# A nanobody against an ANTAR domain-containing protein

The site on this ANTAR domain-containing protein poses a mixed chemical problem. Its helices present a patch of leucines and a phenylalanine, bordered by aspartates, arginines and a glycine-rich loop. A binder has to cover the greasy surface while giving the polar groups around it something in return for the water they lose. All structures and binding outcomes here are computed predictions, and none has been measured in an experiment.

Target sequence: MALSGLSGCPSLEPLSVTDLAQDVRRLCAENERLQRALTADAVRNQAVGVLAVLGRVTAEDACRVLREVAQRTGTGLDDLAAGVVRFAQGGDLPDEELGELRRVLDRFTGDARGQEQATTGT

Starting nanobody: EVQLQASGGGLVQPGGSLRLSCAASGISVEKYNVSWYRQAPGKQREVVATILPLGVANYQDSVEGRFTISRDMAKNTVYLQMNSLKPEDTAVYFCNARKPGNPSQNYWGQGTQVTVSS

A model of the two together, with the target as the first chain:
């Protein structure tokens, strides 16, 4: 449909309006994705904090513990982290995951800097 | 049904040792904060030692270095090894299991008397 005369003030191109709407949808989706990623990172950091307190280790070592246990149990890192946070809040944690957390933590505290609890067989 | 059975109290001379046991059924001690409390006549009940689910132990200052909390998962039992006992340690000792973050899952054992006589 051709624009004509002065009454032909350009209408918005349907592709131009459609392109903007698609960009808005894409940017909203990316924003939601980034916010979910930030939330997952926060949950991992919360789990590291929980383990640092419960295991009396540094945050760096707690981070290593979390990753190693996830690998040993086949649990996704974010799923394990969420489970650790829920456990600290009164929820349950599967026996396998709890046992692996304890065993791996013992390797970081098993030196017993004043405590002779750790054994090499764990 | 959750039960905590505390035992091992008795009469001992100053400097002696005792080991208290808290045998649990109906819960796994690994999933709970397990504490020993004590209450001397005319005093408030106080926490003496706690072992957390991941094995970390915390102690009241007055017993640190003398008392050791431990557990045996195969027996589902928590112990308090009490060494270098003093008359001030005389009290009824109670075990307690509390689910982290869930105050409604809080269980008490019956007390066991510890007497340190000079």
């Amino acid at each position: 449909m051709a624009l004509s005369g002065l009454s032909g003030c350009p209408s918005l191109e349907p592709l131009s309006v459609t392109d903007l709407a698609q960009d808005v949808r894409r940017l909203c989706a990316e924003n939601e994705r980034l916010q979910r990623a930030l939330t997952a990172d926060a949950v991992r950091n919360q789990a590291v904090g929980v383990l640092a307190v419960l295991g009396r280790v540094t945050a760096e070592d707690a981070c290593r513990v979390l990753r190693e246990v996830a690998q040993r149990t086949g649990t996704g890192l974010d799923d394990l982290a969420a489970g650790v946070v829920r456990f600290a809040q009164g929820g349950d944690l599967p026996d396998e995951e709890l046992g692996e957390l304890r065993r791996v933590l013992d390797r970081f505290t098993g030196d017993a800097r004043g405590q002779e609890q750790a054994t090499t067989g764990t | 049904e959750v039960q905590l059975q505390a035992s091992g109290g008795g009469l001992v001379q100053p400097g002696g040792s005792l080991r208290l046991s808290c045998a649990a059924s109906g819960i796994s001690v690994e999933k709970y904060n397990v504490s020993w409390y004590r209450q001397a006549p005319g005093k408030q009940r106080e926490v003496v030692a706690t072992i957390l689910p991941l094995g970390v132990a915390n102690y009241q200052d007055s017993v640190e270095g003398r008392f050791t909390i431990s557990r045996d998962m195969a027996k589902n039992t928590v112990y308090l090894q009490m060494n270098s006992l003093k008359p001030e340690d005389t009290a009824v000792y109670f075990c307690n299991a509390r689910k982290p973050g869930n105050p409604s899952q809080n269980y008490w054992g019956q007390g066991t008397q510890v007497t340190v006589s000079s």

Numbering runs sequentially along each chain and follows no antibody scheme. Both chains have a Leu54 and a Gly55. Each variant is made from, and compared with, the best design so far, called the parent.

At the start, the binder's CDR1 supplies salt bridges, from Glu30 to target Arg102 and from Lys31 to target Asp92 and Asp95. In CDR2, Pro53 and Leu54 lie on the hydrophobic patch, while Ala57 and Asn58 hydrogen-bond to target Arg56. CDR3 meets the glycine-rich loop.

## CDR3 and the glycine-rich loop

K99H+P100E gives a large predicted loss. In the parent, binder Lys99 hydrogen-bonds to the backbone of target Gly91, and binder Pro100 pairs backbone to backbone with target Gly90. The variant cannot be placed reliably. Histidine may lack the reach, or glutamate may sit badly near target Asp92, but the two effects cannot be separated.

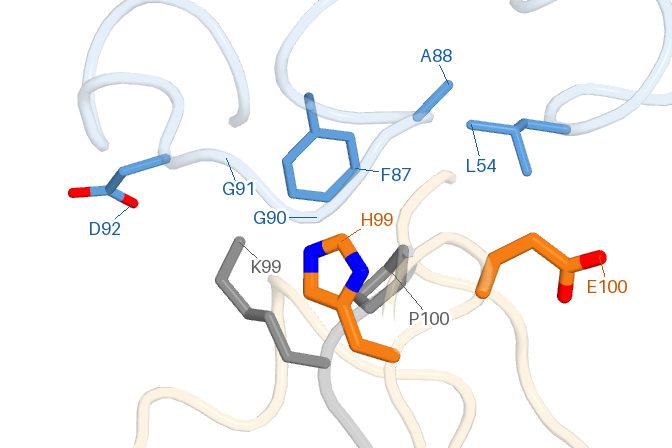
K99H+P100E near target Gly90, Gly91 and Asp92, with old side chains in gray, new ones in orange and target residues in blue. Dashes in these pictures mark polar contacts in a single prediction; the text follows the consensus of the predictions, so the two can differ.

P100L is predicted to be advantageous, and this variant becomes the parent. Binder Leu100 keeps the backbone hydrogen bond to target Gly90 and adds packing against target Leu54 and Ala88. The likely benefit is that leucine reaches nonpolar surface that proline leaves uncovered. Elsewhere, binder Leu54 picks up target Leu98, and binder Gly55 forms a backbone bond with target Gly114.

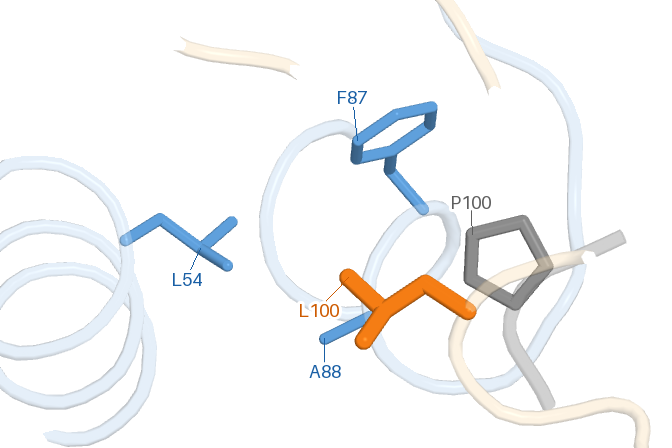
P100L beside target Leu54, Phe87 and Ala88.

## CDR2 and the leucine patch

L52S+L54F is expected to hurt badly. Binder Leu52 rests on target Leu54, which the shorter serine hardly reaches. Binder Phe54 touches more of the patch than leucine does, adding target Leu51, Phe87 and Leu101, but gives up contacts with target Arg102 and Arg113. CDR1 also comes off target Leu98. The ring may be accommodated at its neighbors' expense, though the serine could also be responsible.

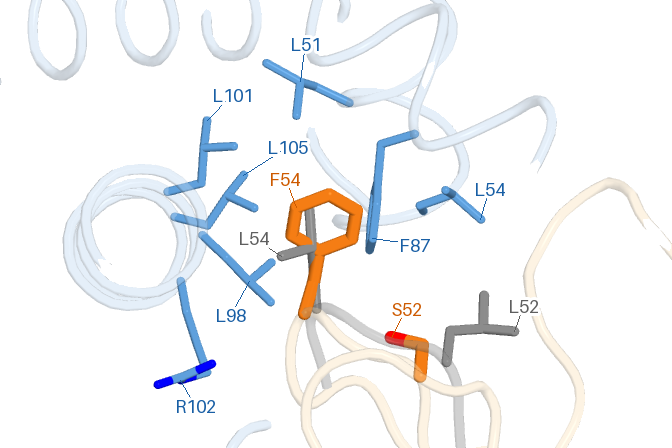
L52S+L54F among target Leu51, Leu54, Phe87, Leu98, Leu101 and Leu105.

L52F+L54V+G101D brings a large predicted loss. The parent's two CDR2 leucines both lie on the patch, and its Gly101 skims target Ala88, Gln89 and Gly90, whereas the variant finds no dependable position. Both CDR2 replacements are still hydrophobic, so the trouble may be their shape, or else the new charge in CDR3.

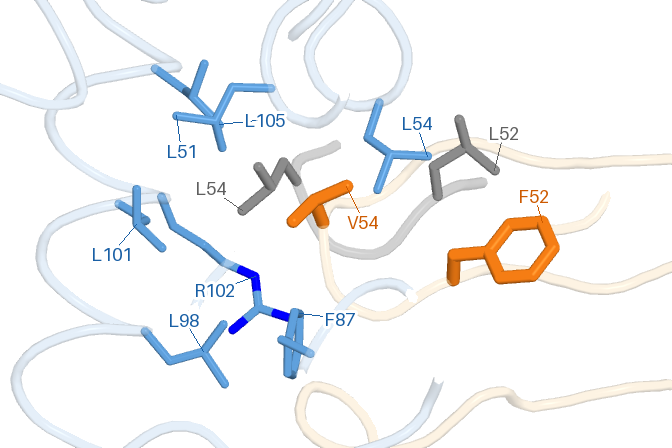
L52F+L54V with target Leu54, Phe87, Leu98 and Leu105.

L52N is predicted to be tolerated, with no real change, so the parent stays. Binder residue 52 trades packing on target Leu54 for a hydrogen bond to that residue's backbone. Meanwhile, the salt bridge to target Asp92 passes from binder Lys31 to Lys99. These exchanges appear roughly to cancel.

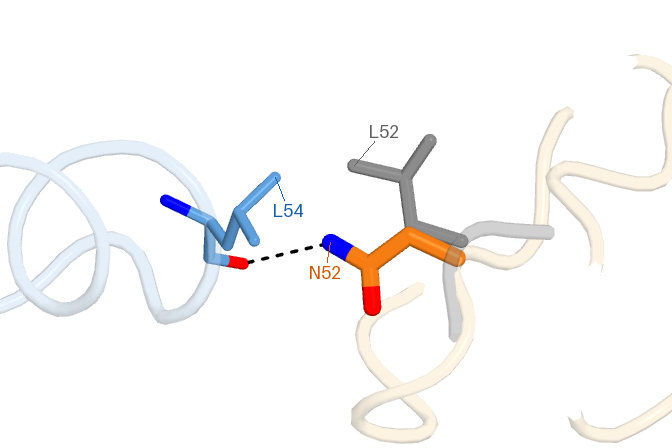
L52N next to target Leu54.

## CDR3 and the rim of the patch

For E30R+L100P, the predicted loss is large. No reliable complex emerges. The edits remove both the acid that pairs with target Arg102 and the leucine that lies against target Leu54 and Ala88. Since proline simply restores the starting residue, this is the starting design with Arg30, which points to repulsion from target Arg102 as an added cost.

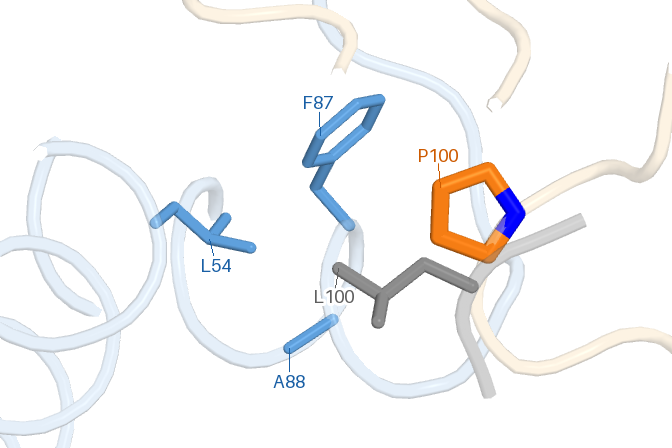
L100P near target Leu54, Phe87 and Ala88.

G55F+L100P is predicted to be severely damaging. This amounts to the starting design with Phe55, and it has no well-defined placement. In the parent, binder Gly55 lies close enough to target Gly114 for a backbone hydrogen bond. A ring there may crowd the target or distort the CDR2 turn, on top of the cost of losing binder Leu100.

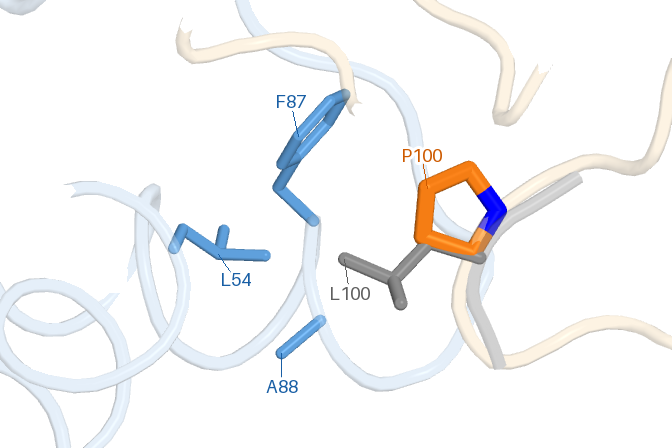
L100P by target Leu54, Phe87 and Ala88, with the variant laid onto the parent's pose.

G55N+L100V is expected to hurt. Binder Val100 keeps its contacts with target Gly90 and Ala88 but falls short of target Leu54. Binder Asn55 leans on target Arg102 in place of the backbone bond to target Gly114, and binder Leu54 loses its bond to target Arg113. Either the shorter reach in CDR3 or the rearrangement in CDR2 could explain the result.

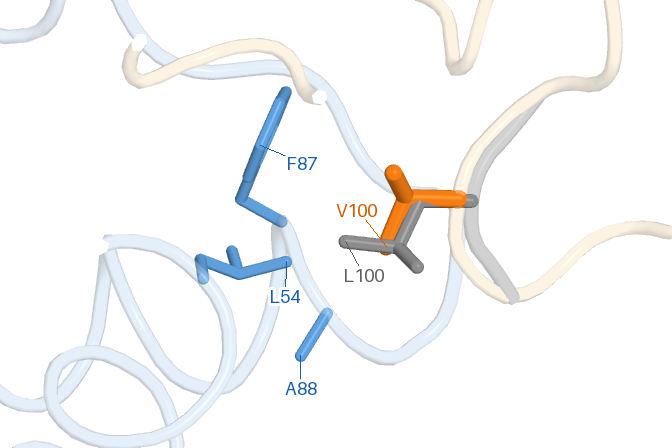
L100V with target Leu54, Phe87 and Ala88.

G101E+N102T produces a large predicted loss. Binder Gly101 and Asn102 only brush the target loop around Gly90, yet the variant cannot be positioned with confidence, so lost contacts explain little. CDR3 may need glycine's flexibility, or the added acid may be unwelcome near target Asp92.

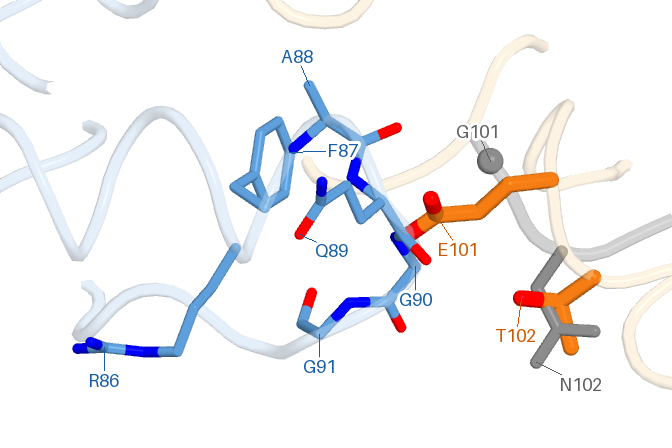
G101E+N102T laid onto the parent's pose, beside target Ala88, Gln89, Gly90 and Gly91.

## The flanks of CDR2

V29T+L52N+A57I yields a predicted gain, and all three edits pass into the new parent. Binder residue 29 has no lasting target contact before or after, and binder Asn52 again bonds to the backbone of target Leu54. Binder Ile57 gives up alanine's backbone bonds to target Arg56 and Ala112 and only grazes target Gly114 and Gln115. New hydrogen bonds link binder Lys31 to target Leu93 and binder Pro53 to target Arg102. L52N alone is neutral, so the other edits or the combination presumably reseat the loops, but their own contacts do not explain the gain.

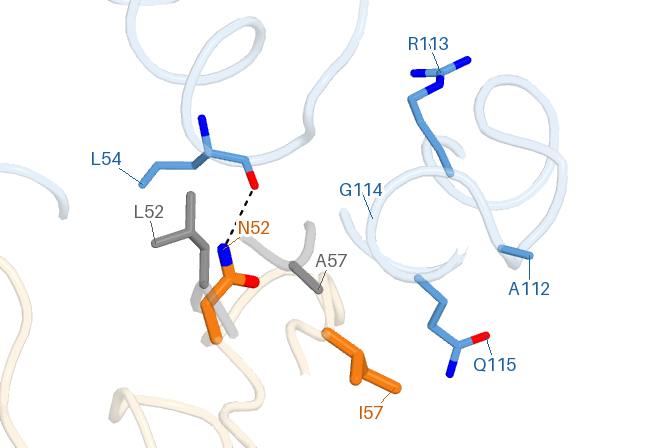
L52N+A57I with target Leu54, Ala112, Arg113, Gly114 and Gln115.

L54D+V56P+Y59N is expected to hurt greatly. In the parent, binder Leu54 nestles among target Leu54, Leu101 and Leu105, binder Val56 lies on target Gly55 and Arg56, and binder Tyr59 makes no consistent contact. The variant has no trustworthy placement. Burying a carboxylate among leucines is the obvious suspect, although proline could also deform the CDR2 backbone.

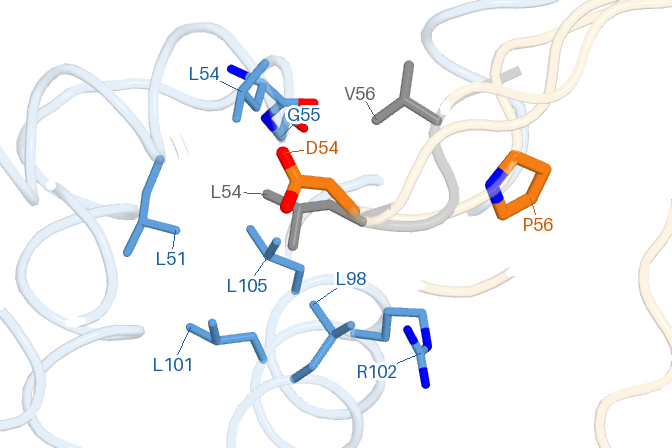
L54D+V56P laid onto the parent's pose, near target Leu54, Gly55, Leu101 and Leu105.

## Around the target's aspartates

N52L+I57T+K99R is predicted to be damaging. Each new binder residue finds a partner: Leu52 rests on target Leu54 in place of the hydrogen bond, Thr57 bonds through its backbone to target Arg56, and Arg99 keeps the bond to target Gly91. Binder Lys31 gains some packing but loses its bond to the backbone of target Leu93. That may matter, but the contacts offer no clear cause.

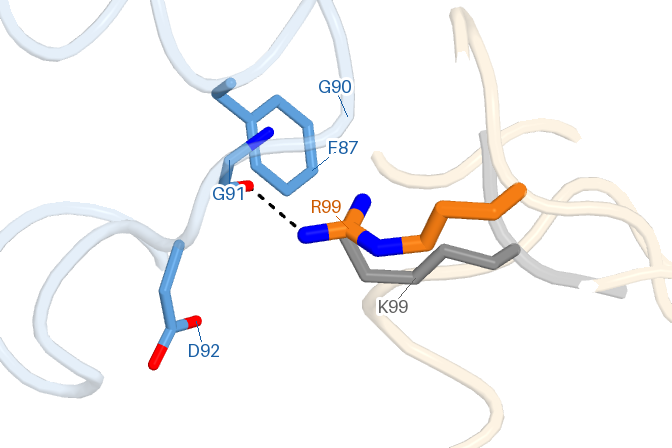
K99R near target Phe87, Gly90, Gly91 and Asp92.

K99R alone is predicted to be tolerated, with no advantage, and is not kept. The arginine preserves the bond to target Gly91 and adds a salt bridge to target Asp92, perhaps one too exposed to water to be worth much. This suggests that the preceding loss involves the CDR2 edits.

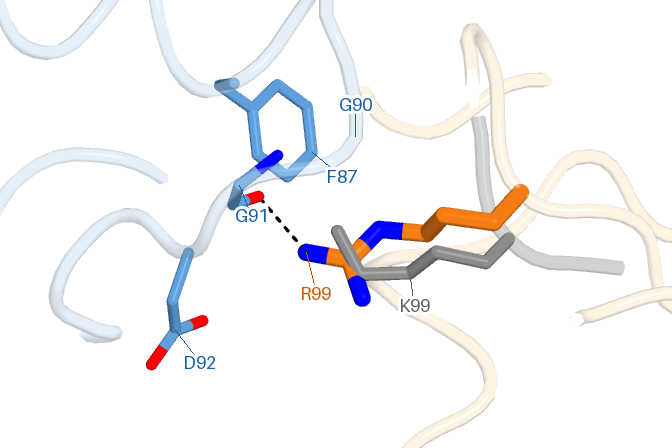
K99R with target Gly90, Gly91 and Asp92.

With K31F+G55Y+I57M comes a large predicted loss. The complex is no longer well defined. Phenylalanine cannot reproduce binder Lys31's salt bridges to target Asp92 and Asp95 or its bond to target Leu93, which is a plausible cause. Binder Gly55 and Ile57 touch the target only lightly, but a bulky ring in place of that glycine is also suspect.

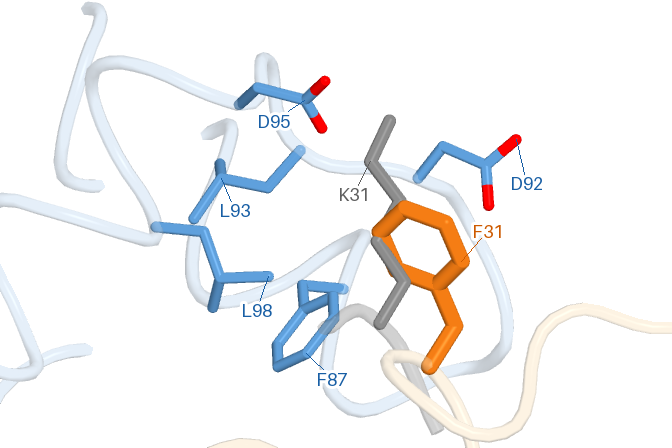
K31F among target Phe87, Asp92, Leu93, Asp95 and Leu98.

## The tip of CDR3

G101L is expected to hurt. Where glycine makes only glancing contact, binder Leu101 presses against target Ala88 and Gln89, but binder Leu100 loses its backbone hydrogen bond with target Gly90. The added side chain seems to lever the two backbones apart, at a cost that the new packing does not repay.

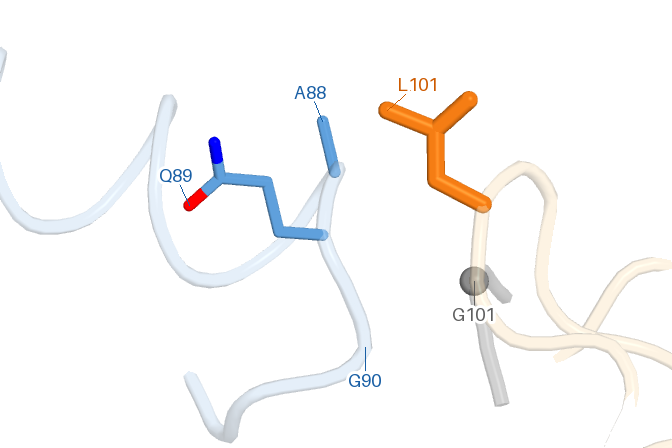
G101L beside target Ala88, Gln89 and Gly90.

N58G+L100S results in a predicted loss. Binder Ser100 retains the backbone bond to target Gly90 but none of leucine's packing on target Leu54 and Ala88. Binder Gly58 loses asparagine's hydrogen bond to target Arg56. Each edit removes an interaction, and both may contribute.

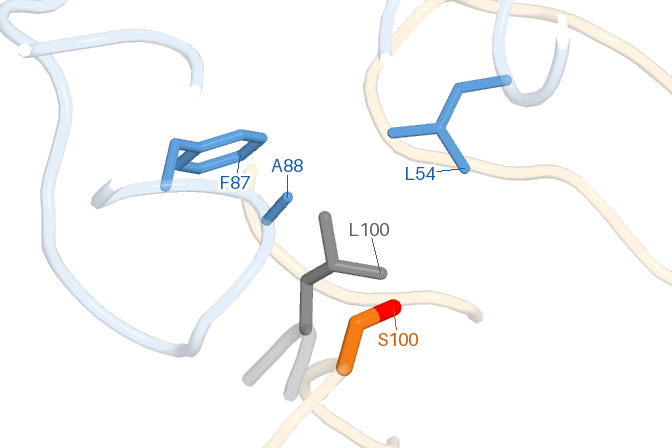
L100S near target Leu54, Phe87 and Ala88.

## The edges of CDR2 and CDR3

Y59K is predicted to be tolerated, leaving things about level, and the parent is retained. Neither tyrosine nor lysine holds a steady contact with the target, which probably explains the indifference to so different a side chain.

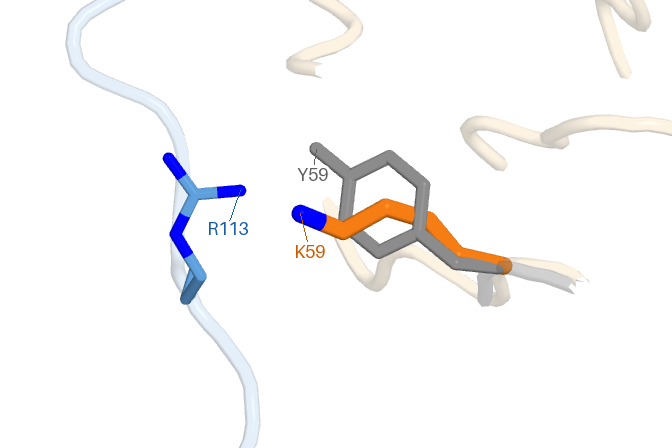
Y59K near target Arg113, with the parent laid onto the variant's pose.

V56A+R98E is expected to help, and both edits are carried forward. Binder Ala56 stays against target Arg56 but no longer lies on target Gly55, while binder Lys31 regains packing on target Leu98. Binder residue 98 has no persistent target contact with either charge. The smaller residue may let CDR2 settle, or the charge reversal may act indirectly, but the contacts do not decide between them.

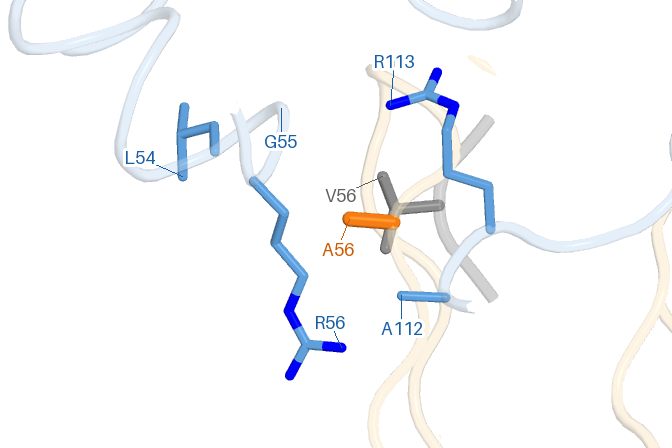
V56A with target Leu54, Gly55, Arg56, Ala112 and Arg113.

On this parent, K99R is predicted to be tolerated but brings no gain, so lysine stays. Both side chains hydrogen-bond to the backbone of target Gly90 and Gly91, and they appear interchangeable as long, positive donors. Binder Lys31 loses its bond to target Leu93 without evident cost, which argues against that bond being decisive.

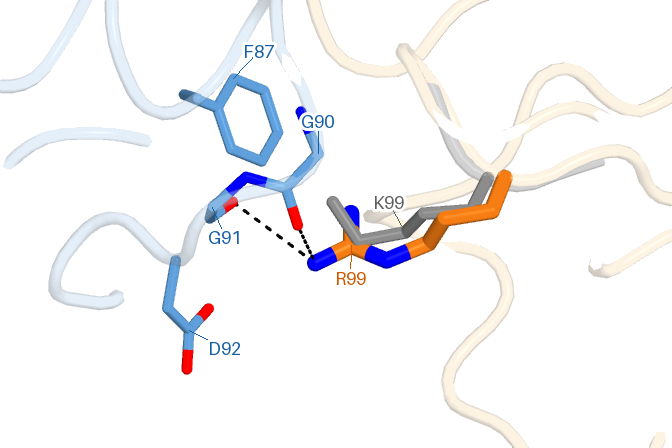
K99R beside target Phe87, Gly90, Gly91 and Asp92.

## The whole interface

The best design is V29T+L52N+V56A+A57I+R98E+P100L. It shows a large predicted gain over the start, and its interface is modelled with confidence.

Final sequence: EVQLQASGGGLVQPGGSLRLSCAASGISTEKYNVSWYRQAPGKQREVVATINPLGAINYQDSVEGRFTISRDMAKNTVYLQMNSLKPEDTAVYFCNAEKLGNPSQNYWGQGTQVTVSS

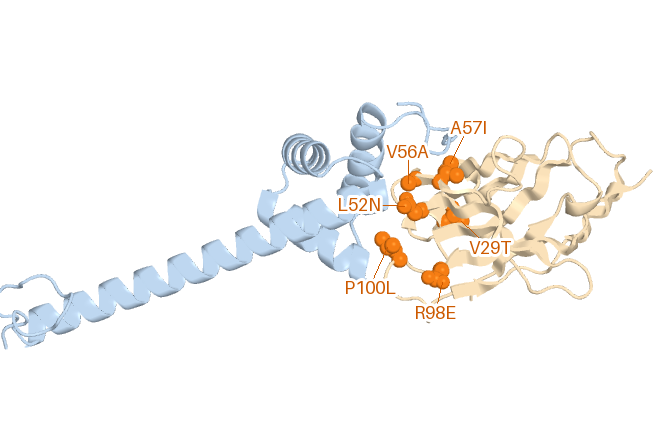
The final complex, with the target in pale blue, the binder in pale orange and side chains that differ from the start as orange spheres.

The predictions favor a hydrophobic center of well-fitted aliphatic side chains. Binder Leu54 sits among target Leu54, Leu101 and Leu105, binder Pro53 covers target Phe87, and binder Leu100 spans target Leu54, Phe87 and Ala88. Leucine at binder position 100 is the only gain traced to a single edit. Every variant that replaces binder Leu54 fares much worse, though each carries other edits too.

Around that center, the predictions favor matched polar groups: an acid at binder position 30 for target Arg102, lysine at 31 for target Asp92 and Asp95, asparagine at 58 for target Arg56, and lysine or arginine at 99 for the backbone of the glycine-rich loop. Binder position 52 accepts leucine or asparagine, 56 can be as small as alanine, and 59 takes tyrosine or lysine.

They disfavor replacing binder Gly101 and, on the evidence of combined edits, adding bulk at binder Gly55, putting charge into the leucine patch, or removing the matched charges of CDR1. Extra packing is expected to pay when it leaves the backbone pairing with target Gly90 intact, as leucine does at binder position 100 and fails to do at 101.